User: How does a small helical binder grip a site where greasy side chains lie among charges, hydroxyls and exposed loop backbone? The target is the B12-binding domain of monomethylamine corrinoid protein 1 from Methanosarcina acetivorans.

Target sequence: TGLAITFVAEGDIHDIGHRLVTTMLGANGFDILDLGTDVLNETVVEEAAKHKGEKVLLVGSALMTTSMLGQKDLMDRLREENLRDSVKCMFGGAPVSSKWIDEIGADATAENAAEAAKVALNIMK

Starting minibinder: GLEELLTAWRKVHRIMRIVQRRIKELEESGDDQELLQRLMILFGRLQKIDIRLFDMIEEKKAEMAN

Model: It has to cover nonpolar surface while offering partners to the polar groups it shuts off from water. The structures here are computed, so every effect on binding is a prediction rather than a measurement. Each variant carries swaps in the binder and is compared with the parent, the best design up to that point.

User: What happens with asparagine in place of Lys24?

Model: The variant is predicted to bind worse. Lys24, on the binder's first helix, lies against target Ile13 and forms a salt bridge with target Asp15. Asparagine only grazes target Ile13 and His14, and binder Gln20 loses its hydrogen bond to target Asp12. Lysine's reach and charge probably both help.

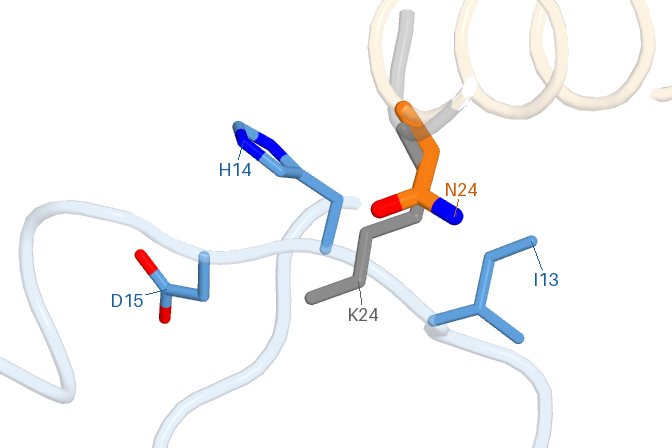
Asparagine (orange) in place of Lys24 (gray), with target Ile13, His14 and Asp15 in blue. Throughout, dashed lines are the polar contacts of just the one model drawn; only those that persist from model to model count as bonds in the text.

User: And glutamate in place of Leu6, with tyrosine in place of Phe54?

Model: This pair is predicted to bind slightly better and becomes the parent. Position 6 has no lasting contact with the target either way. On the second helix, Tyr54 covers target Thr65, Met68 and Leu69 as phenylalanine does, while binder Met40 gains contact with target Ile16. The contacts do not reveal which swap helps.

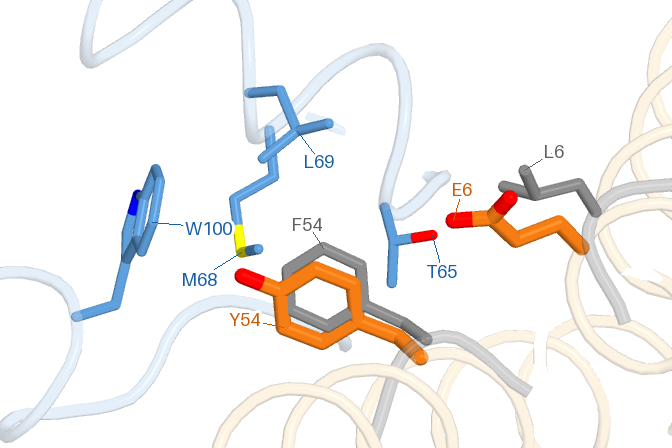
Tyrosine in place of Phe54 and glutamate in place of Leu6, with target Thr65, Met68, Leu69 and Trp100.

User: What about threonine in place of Met40 and isoleucine in place of Asp50?

Model: It is predicted to bind far worse, and no reliable bound arrangement emerges. In the parent, Met40 rests on target His14 and Ile16, while Asp50 hydrogen-bonds to the backbone and side chain of target Thr65. Isoleucine cannot make those bonds, a plausible cause, though neither swap is isolated.

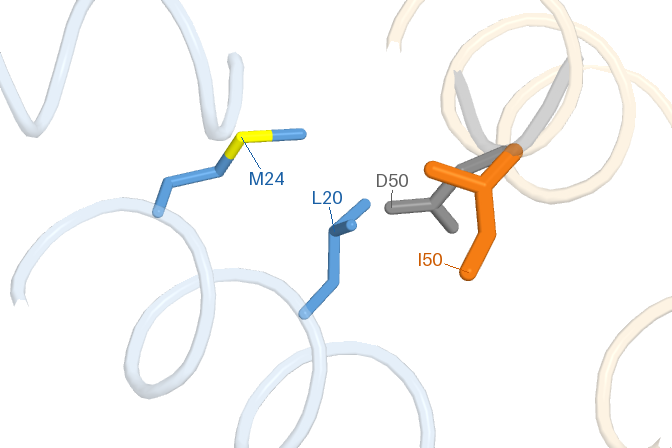
Isoleucine in place of Asp50, with the parent overlaid on the new pose and target Leu20 and Met24 drawn.

User: How about serine in place of Trp9 and asparagine in place of Met40?

Model: Predicted binding is about the same, so the parent stays. Serine gives up tryptophan's hydrogen bond to target Thr65 and its contact with target Thr66 and Leu69. Asn40 merely brushes target His14. Neither large side chain appears essential.

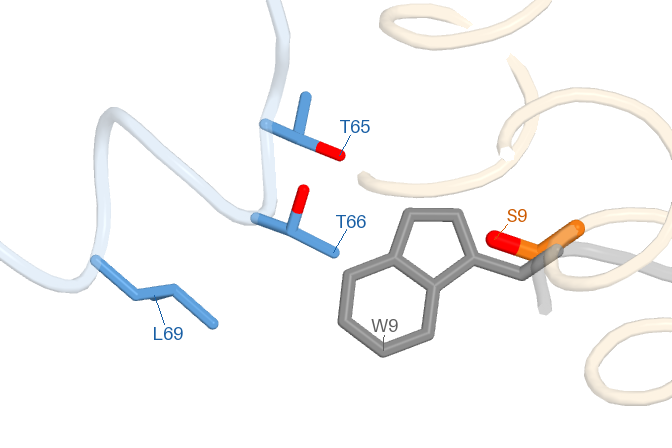
Serine in place of Trp9, with target Thr65, Thr66 and Leu69.

User: What do asparagine in place of His13 and methionine in place of Gln20 do?

Model: They leave predicted binding roughly level and are not kept. Asn13 stays against target Met64 and Thr66, with the hydrogen bond moving from target Thr65 to Thr66. Gln20 bonds to target Asp12 and the backbone of target Ile13 and His14, whereas methionine lies across those residues and target Leu63 and Met64. Broader packing may offset the lost bonds.

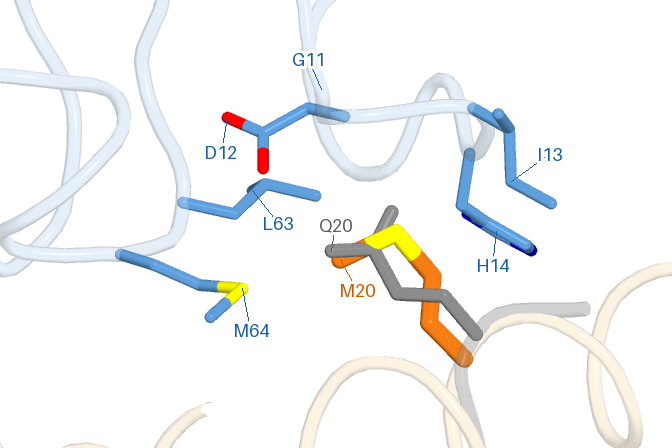
Methionine in place of Gln20, with target Asp12, Ile13, His14, Leu63 and Met64.

User: And asparagine in place of Trp9, alone?

Model: This variant is predicted to bind about as well as the parent, which stays. Asparagine only skims target Thr65, leaving target Thr66 and Leu69 without the ring's cover. The indole seems to add little overall.

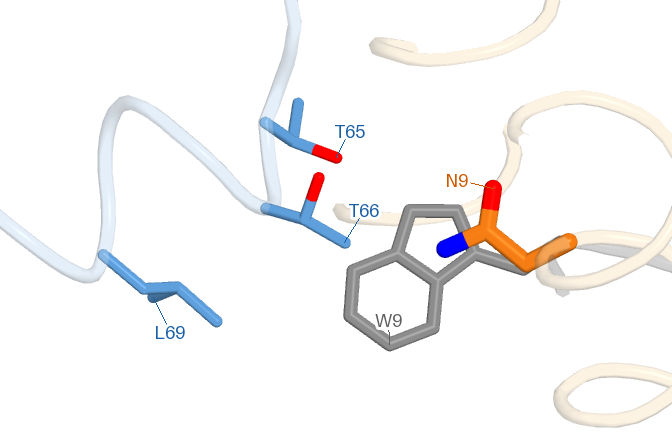
Asparagine in place of Trp9, with target Thr65, Thr66 and Leu69.

User: What follows from methionine in place of Arg17 and tyrosine in place of Gln20?

Model: The pair is predicted to bind far worse. Met17 keeps arginine's contact with target Met64. Tyr20 reaches target Leu63 and still bonds to the backbone of target His14, but the bonds to target Asp12 and Ile13 disappear. A rigid ring may fit this loop less readily than flexible glutamine or methionine, although losing arginine could also matter.

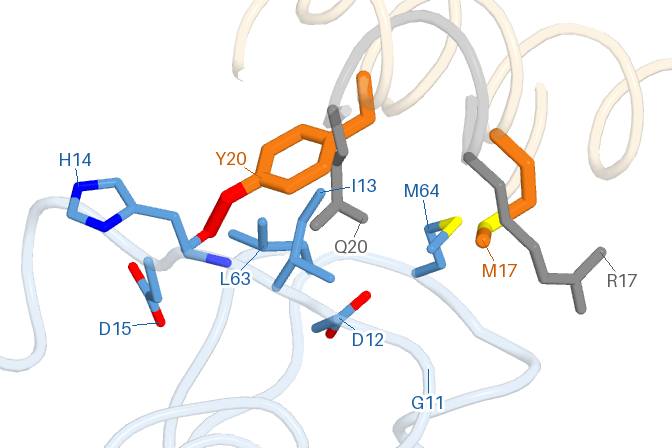
Tyrosine in place of Gln20 and methionine in place of Arg17, with target Gly11 through Asp15, Leu63 and Met64.

User: How does tyrosine in place of His13 fare with phenylalanine in place of Met16?

Model: That variant is predicted to bind worse. Tyr13 retains contact with target Met64 and Thr66 but lacks histidine's bond to target Thr65. Phe16 touches target Leu63 as well as Met64, while binder Arg17 comes away from that methionine. Crowding is possible, but this variant cannot separate the swaps.

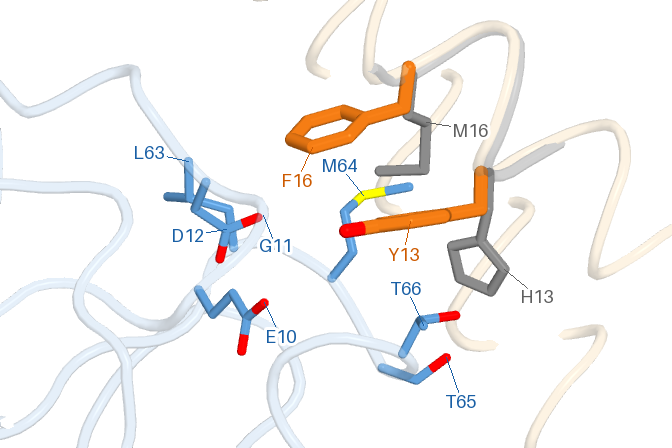
Tyrosine in place of His13 and phenylalanine in place of Met16, with target Gly11, Asp12 and Leu63 through Thr66.

User: What about valine in place of Met16?

Model: With this swap alone, the design is predicted to bind far worse. Valine still touches target Met64, but binder His13 and Arg17 both lose contact with it. A long, flexible side chain may let this cluster settle in a way that short, branched valine cannot. Valine also suits helices less well.

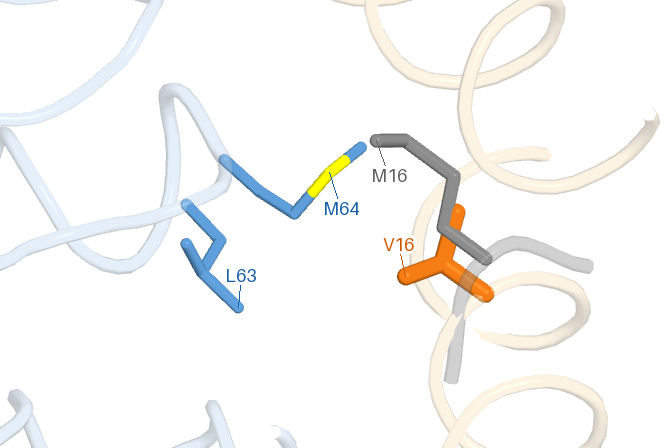
Valine in place of Met16, with target Leu63 and Met64.

User: And serine in place of Ile23, with valine in place of Tyr54?

Model: Predicted binding is worse. Serine still meets target His14, as isoleucine does. Val54 keeps only target Thr65, giving up the ring's contact with target Met68 and Leu69. Either swap could cost nonpolar burial.

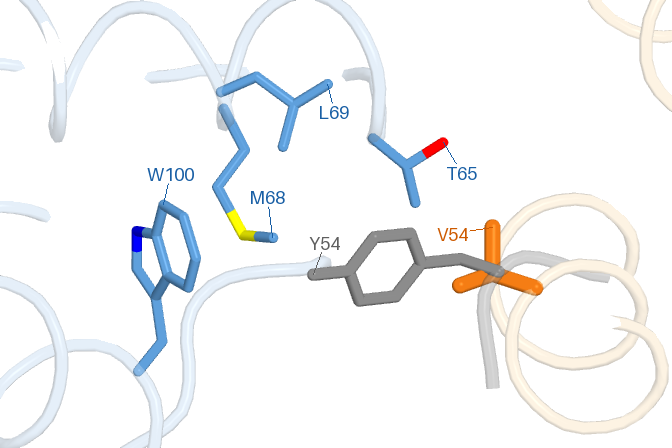
Valine in place of Tyr54, with target Thr65, Met68, Leu69 and Trp100.

User: What if serine in place of Ile23 comes with histidine in place of Arg17?

Model: This too is predicted to bind worse. His17 keeps target Met64 and adds a bond to the backbone of target Gly11. Ser23 remains beside target His14, but binder Glu27 loses its bond to that histidine. Serine is common to both weaker variants, which makes it a suspect without proving the case.

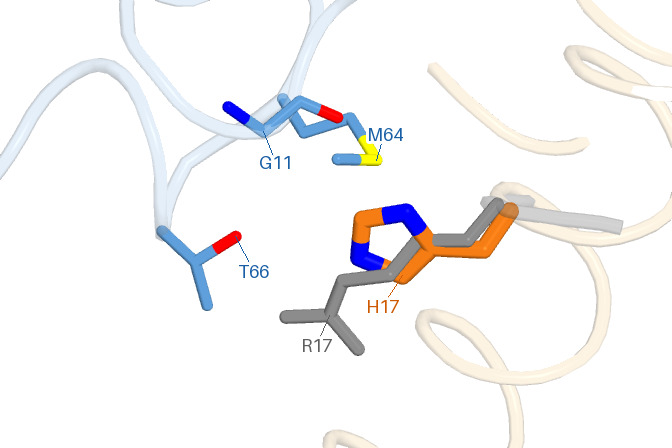
Histidine in place of Arg17, with target Gly11, Met64 and Thr66.

User: How about glutamine in place of Lys24 and phenylalanine in place of Ile51?

Model: The variant is predicted to bind far worse. Glutamine hardly reaches target Ile13, where lysine rests. Phe51 keeps isoleucine's contact with target Ala94 and Pro95 and adds target Thr65, yet binder Arg17 leaves target Met64. The ring may shift the binder, compounding the loss of lysine.

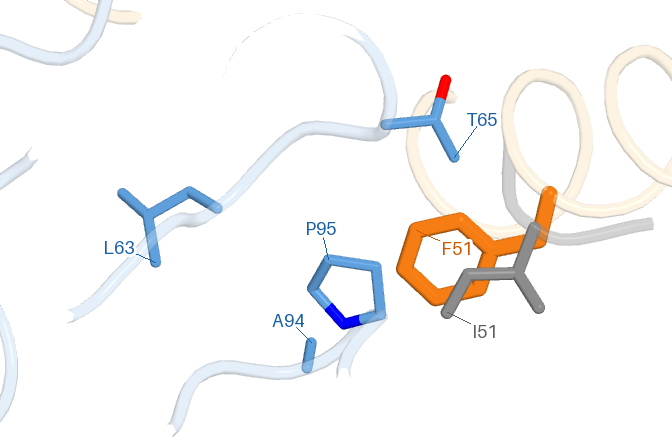
Phenylalanine in place of Ile51, with target Leu63, Thr65, Ala94 and Pro95.

User: And histidine in place of Met40, with tyrosine in place of Ile51?

Model: Again the design is predicted to bind far worse. His40 loses methionine's hold on target His14 and Ile16. Tyr51 touches target Thr65, Ala94 and Pro95 and even bonds to the backbone of target Leu63, but binder Arg17 again leaves target Met64. An aromatic ring may be too bulky at 51, though each comes with another swap.

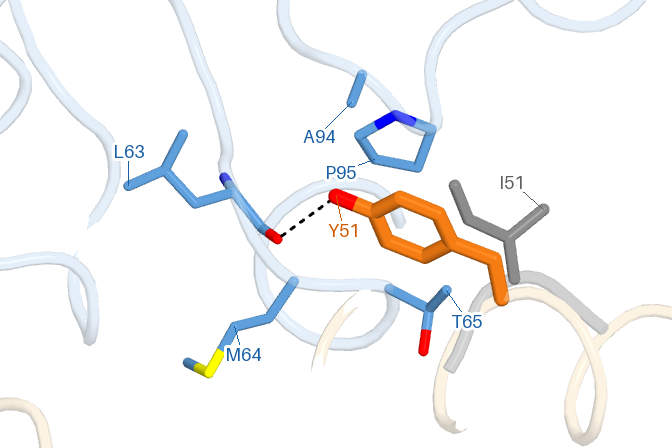
Tyrosine in place of Ile51, with target Leu63, Met64, Thr65, Ala94 and Pro95.

User: What does tyrosine in place of His13 do by itself?

Model: It is predicted to bind better and is carried forward. Tyrosine gives up the bond to target Thr65 but lies against target Met64 and Thr66, perhaps covering them more fully than histidine. Binder Gln20 also regains packing against target Ile13. This points to Phe16 as the liability in the earlier pair, at least beside Tyr13.

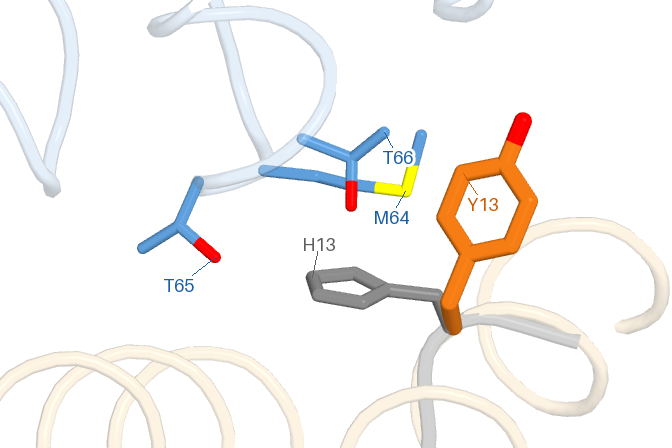
Tyrosine in place of His13, with target Met64, Thr65 and Thr66.

User: What about serine in place of Trp9 and tyrosine in place of Glu27?

Model: Predicted binding is essentially unchanged, and the parent stays. Serine loses tryptophan's contacts with target Thr65 and Leu69. Tyr27 lies on target His14 and Ile16, dropping glutamate's bond to the histidine but also removing a negative charge near target Asp15. These effects may cancel.

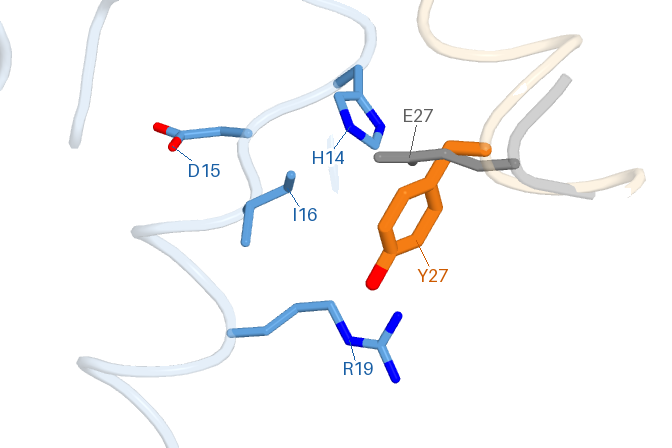
Tyrosine in place of Glu27, with target His14, Asp15, Ile16 and Arg19.

User: And histidine in place of Gln20, with methionine in place of Tyr54?

Model: This pair is predicted to bind far worse, with a placement too uncertain for new contacts to be read. It alters both glutamine's bonding to the target's Asp12 to His14 loop and the aromatic cover over target Met68 and Leu69. Either change could be responsible.

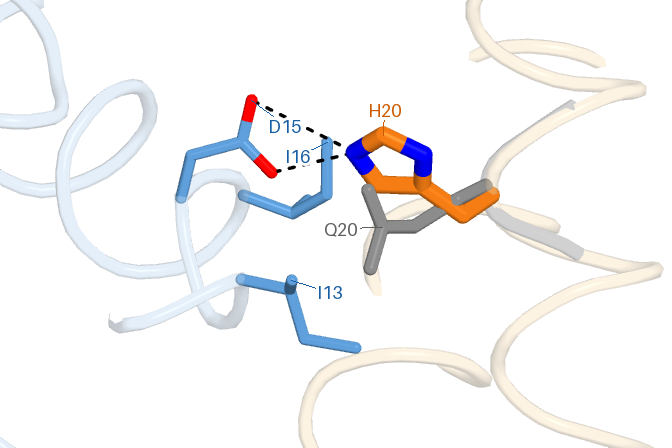
Histidine in place of Gln20, with the parent overlaid on the new pose and target Ile13, Asp15 and Ile16 drawn.

User: What happens with lysine in place of Trp9 and aspartate in place of Glu27?

Model: The variant is predicted to bind better and becomes the parent. Lys9 gives up target Leu69 but hydrogen-bonds to target Thr66 as well as Thr65. Asp27 keeps the bond to target His14, touches target Ile16 and forms a salt bridge with target Arg19. The shorter acid seems to place its charge more favorably, away from target Asp15, though either swap may supply the gain.

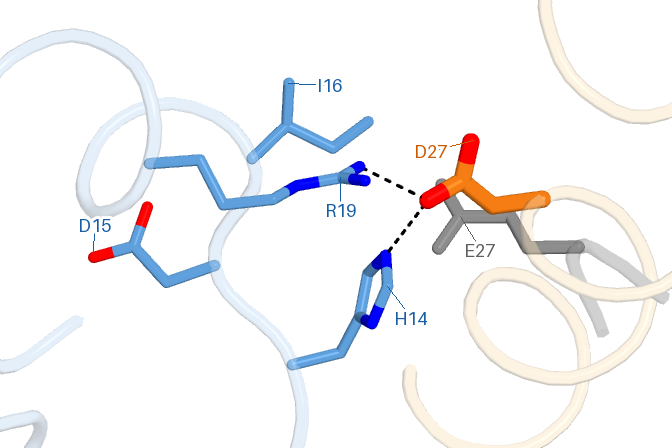
Aspartate in place of Glu27, with target His14, Asp15, Ile16 and Arg19.

User: Which design is best overall?

Model: That latest parent, which carries Glu6, Lys9, Tyr13, Asp27 and Tyr54. It is predicted to bind far better than the starting design, with a confidently modelled interface.

Final sequence: GLEELETAKRKVYRIMRIVQRRIKELDESGDDQELLQRLMILFGRLQKIDIRLYDMIEEKKAEMAN

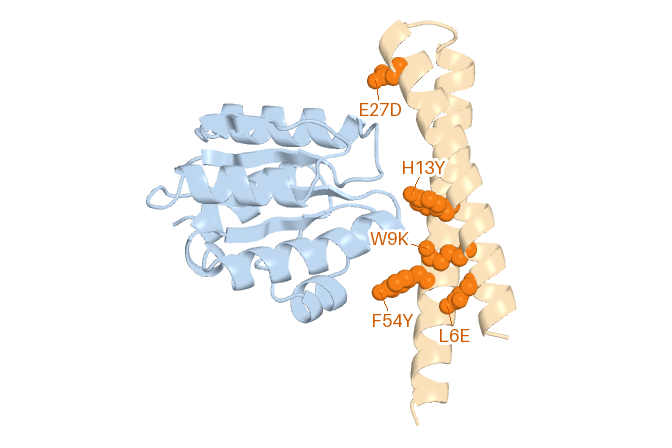
The whole final complex, with the target pale blue, the binder pale orange and side chains that differ from the start as orange spheres.

User: So what does this target want from a binder?

Model: The predictions favor close packing around target Met64, with tyrosine at binder position 13, flexible methionine at 16 and Arg17 alongside. Along the target's Asp12 to Arg19 stretch, the favored design offers hydrogen bonds from Gln20, a long positive side chain at 24 and a short acid at 27. Its second helix bonds to target Leu63 and Thr65 through Gln47 and Asp50, sets aliphatic Ile51 against target Ala94 and Pro95, and lays an aromatic ring at 54 over target Met68 and Leu69. Binder position 9 is tolerant and accepts polar residues.

The predictions argue most directly against valine at binder position 16 and asparagine at 24. Paired swaps also caution, less certainly, against rings at 16, 20 or 51, small residues at 23 or 54, and a nonpolar residue at 50. Extra contacts appear to be worth little when they unsettle the packing around target Met64.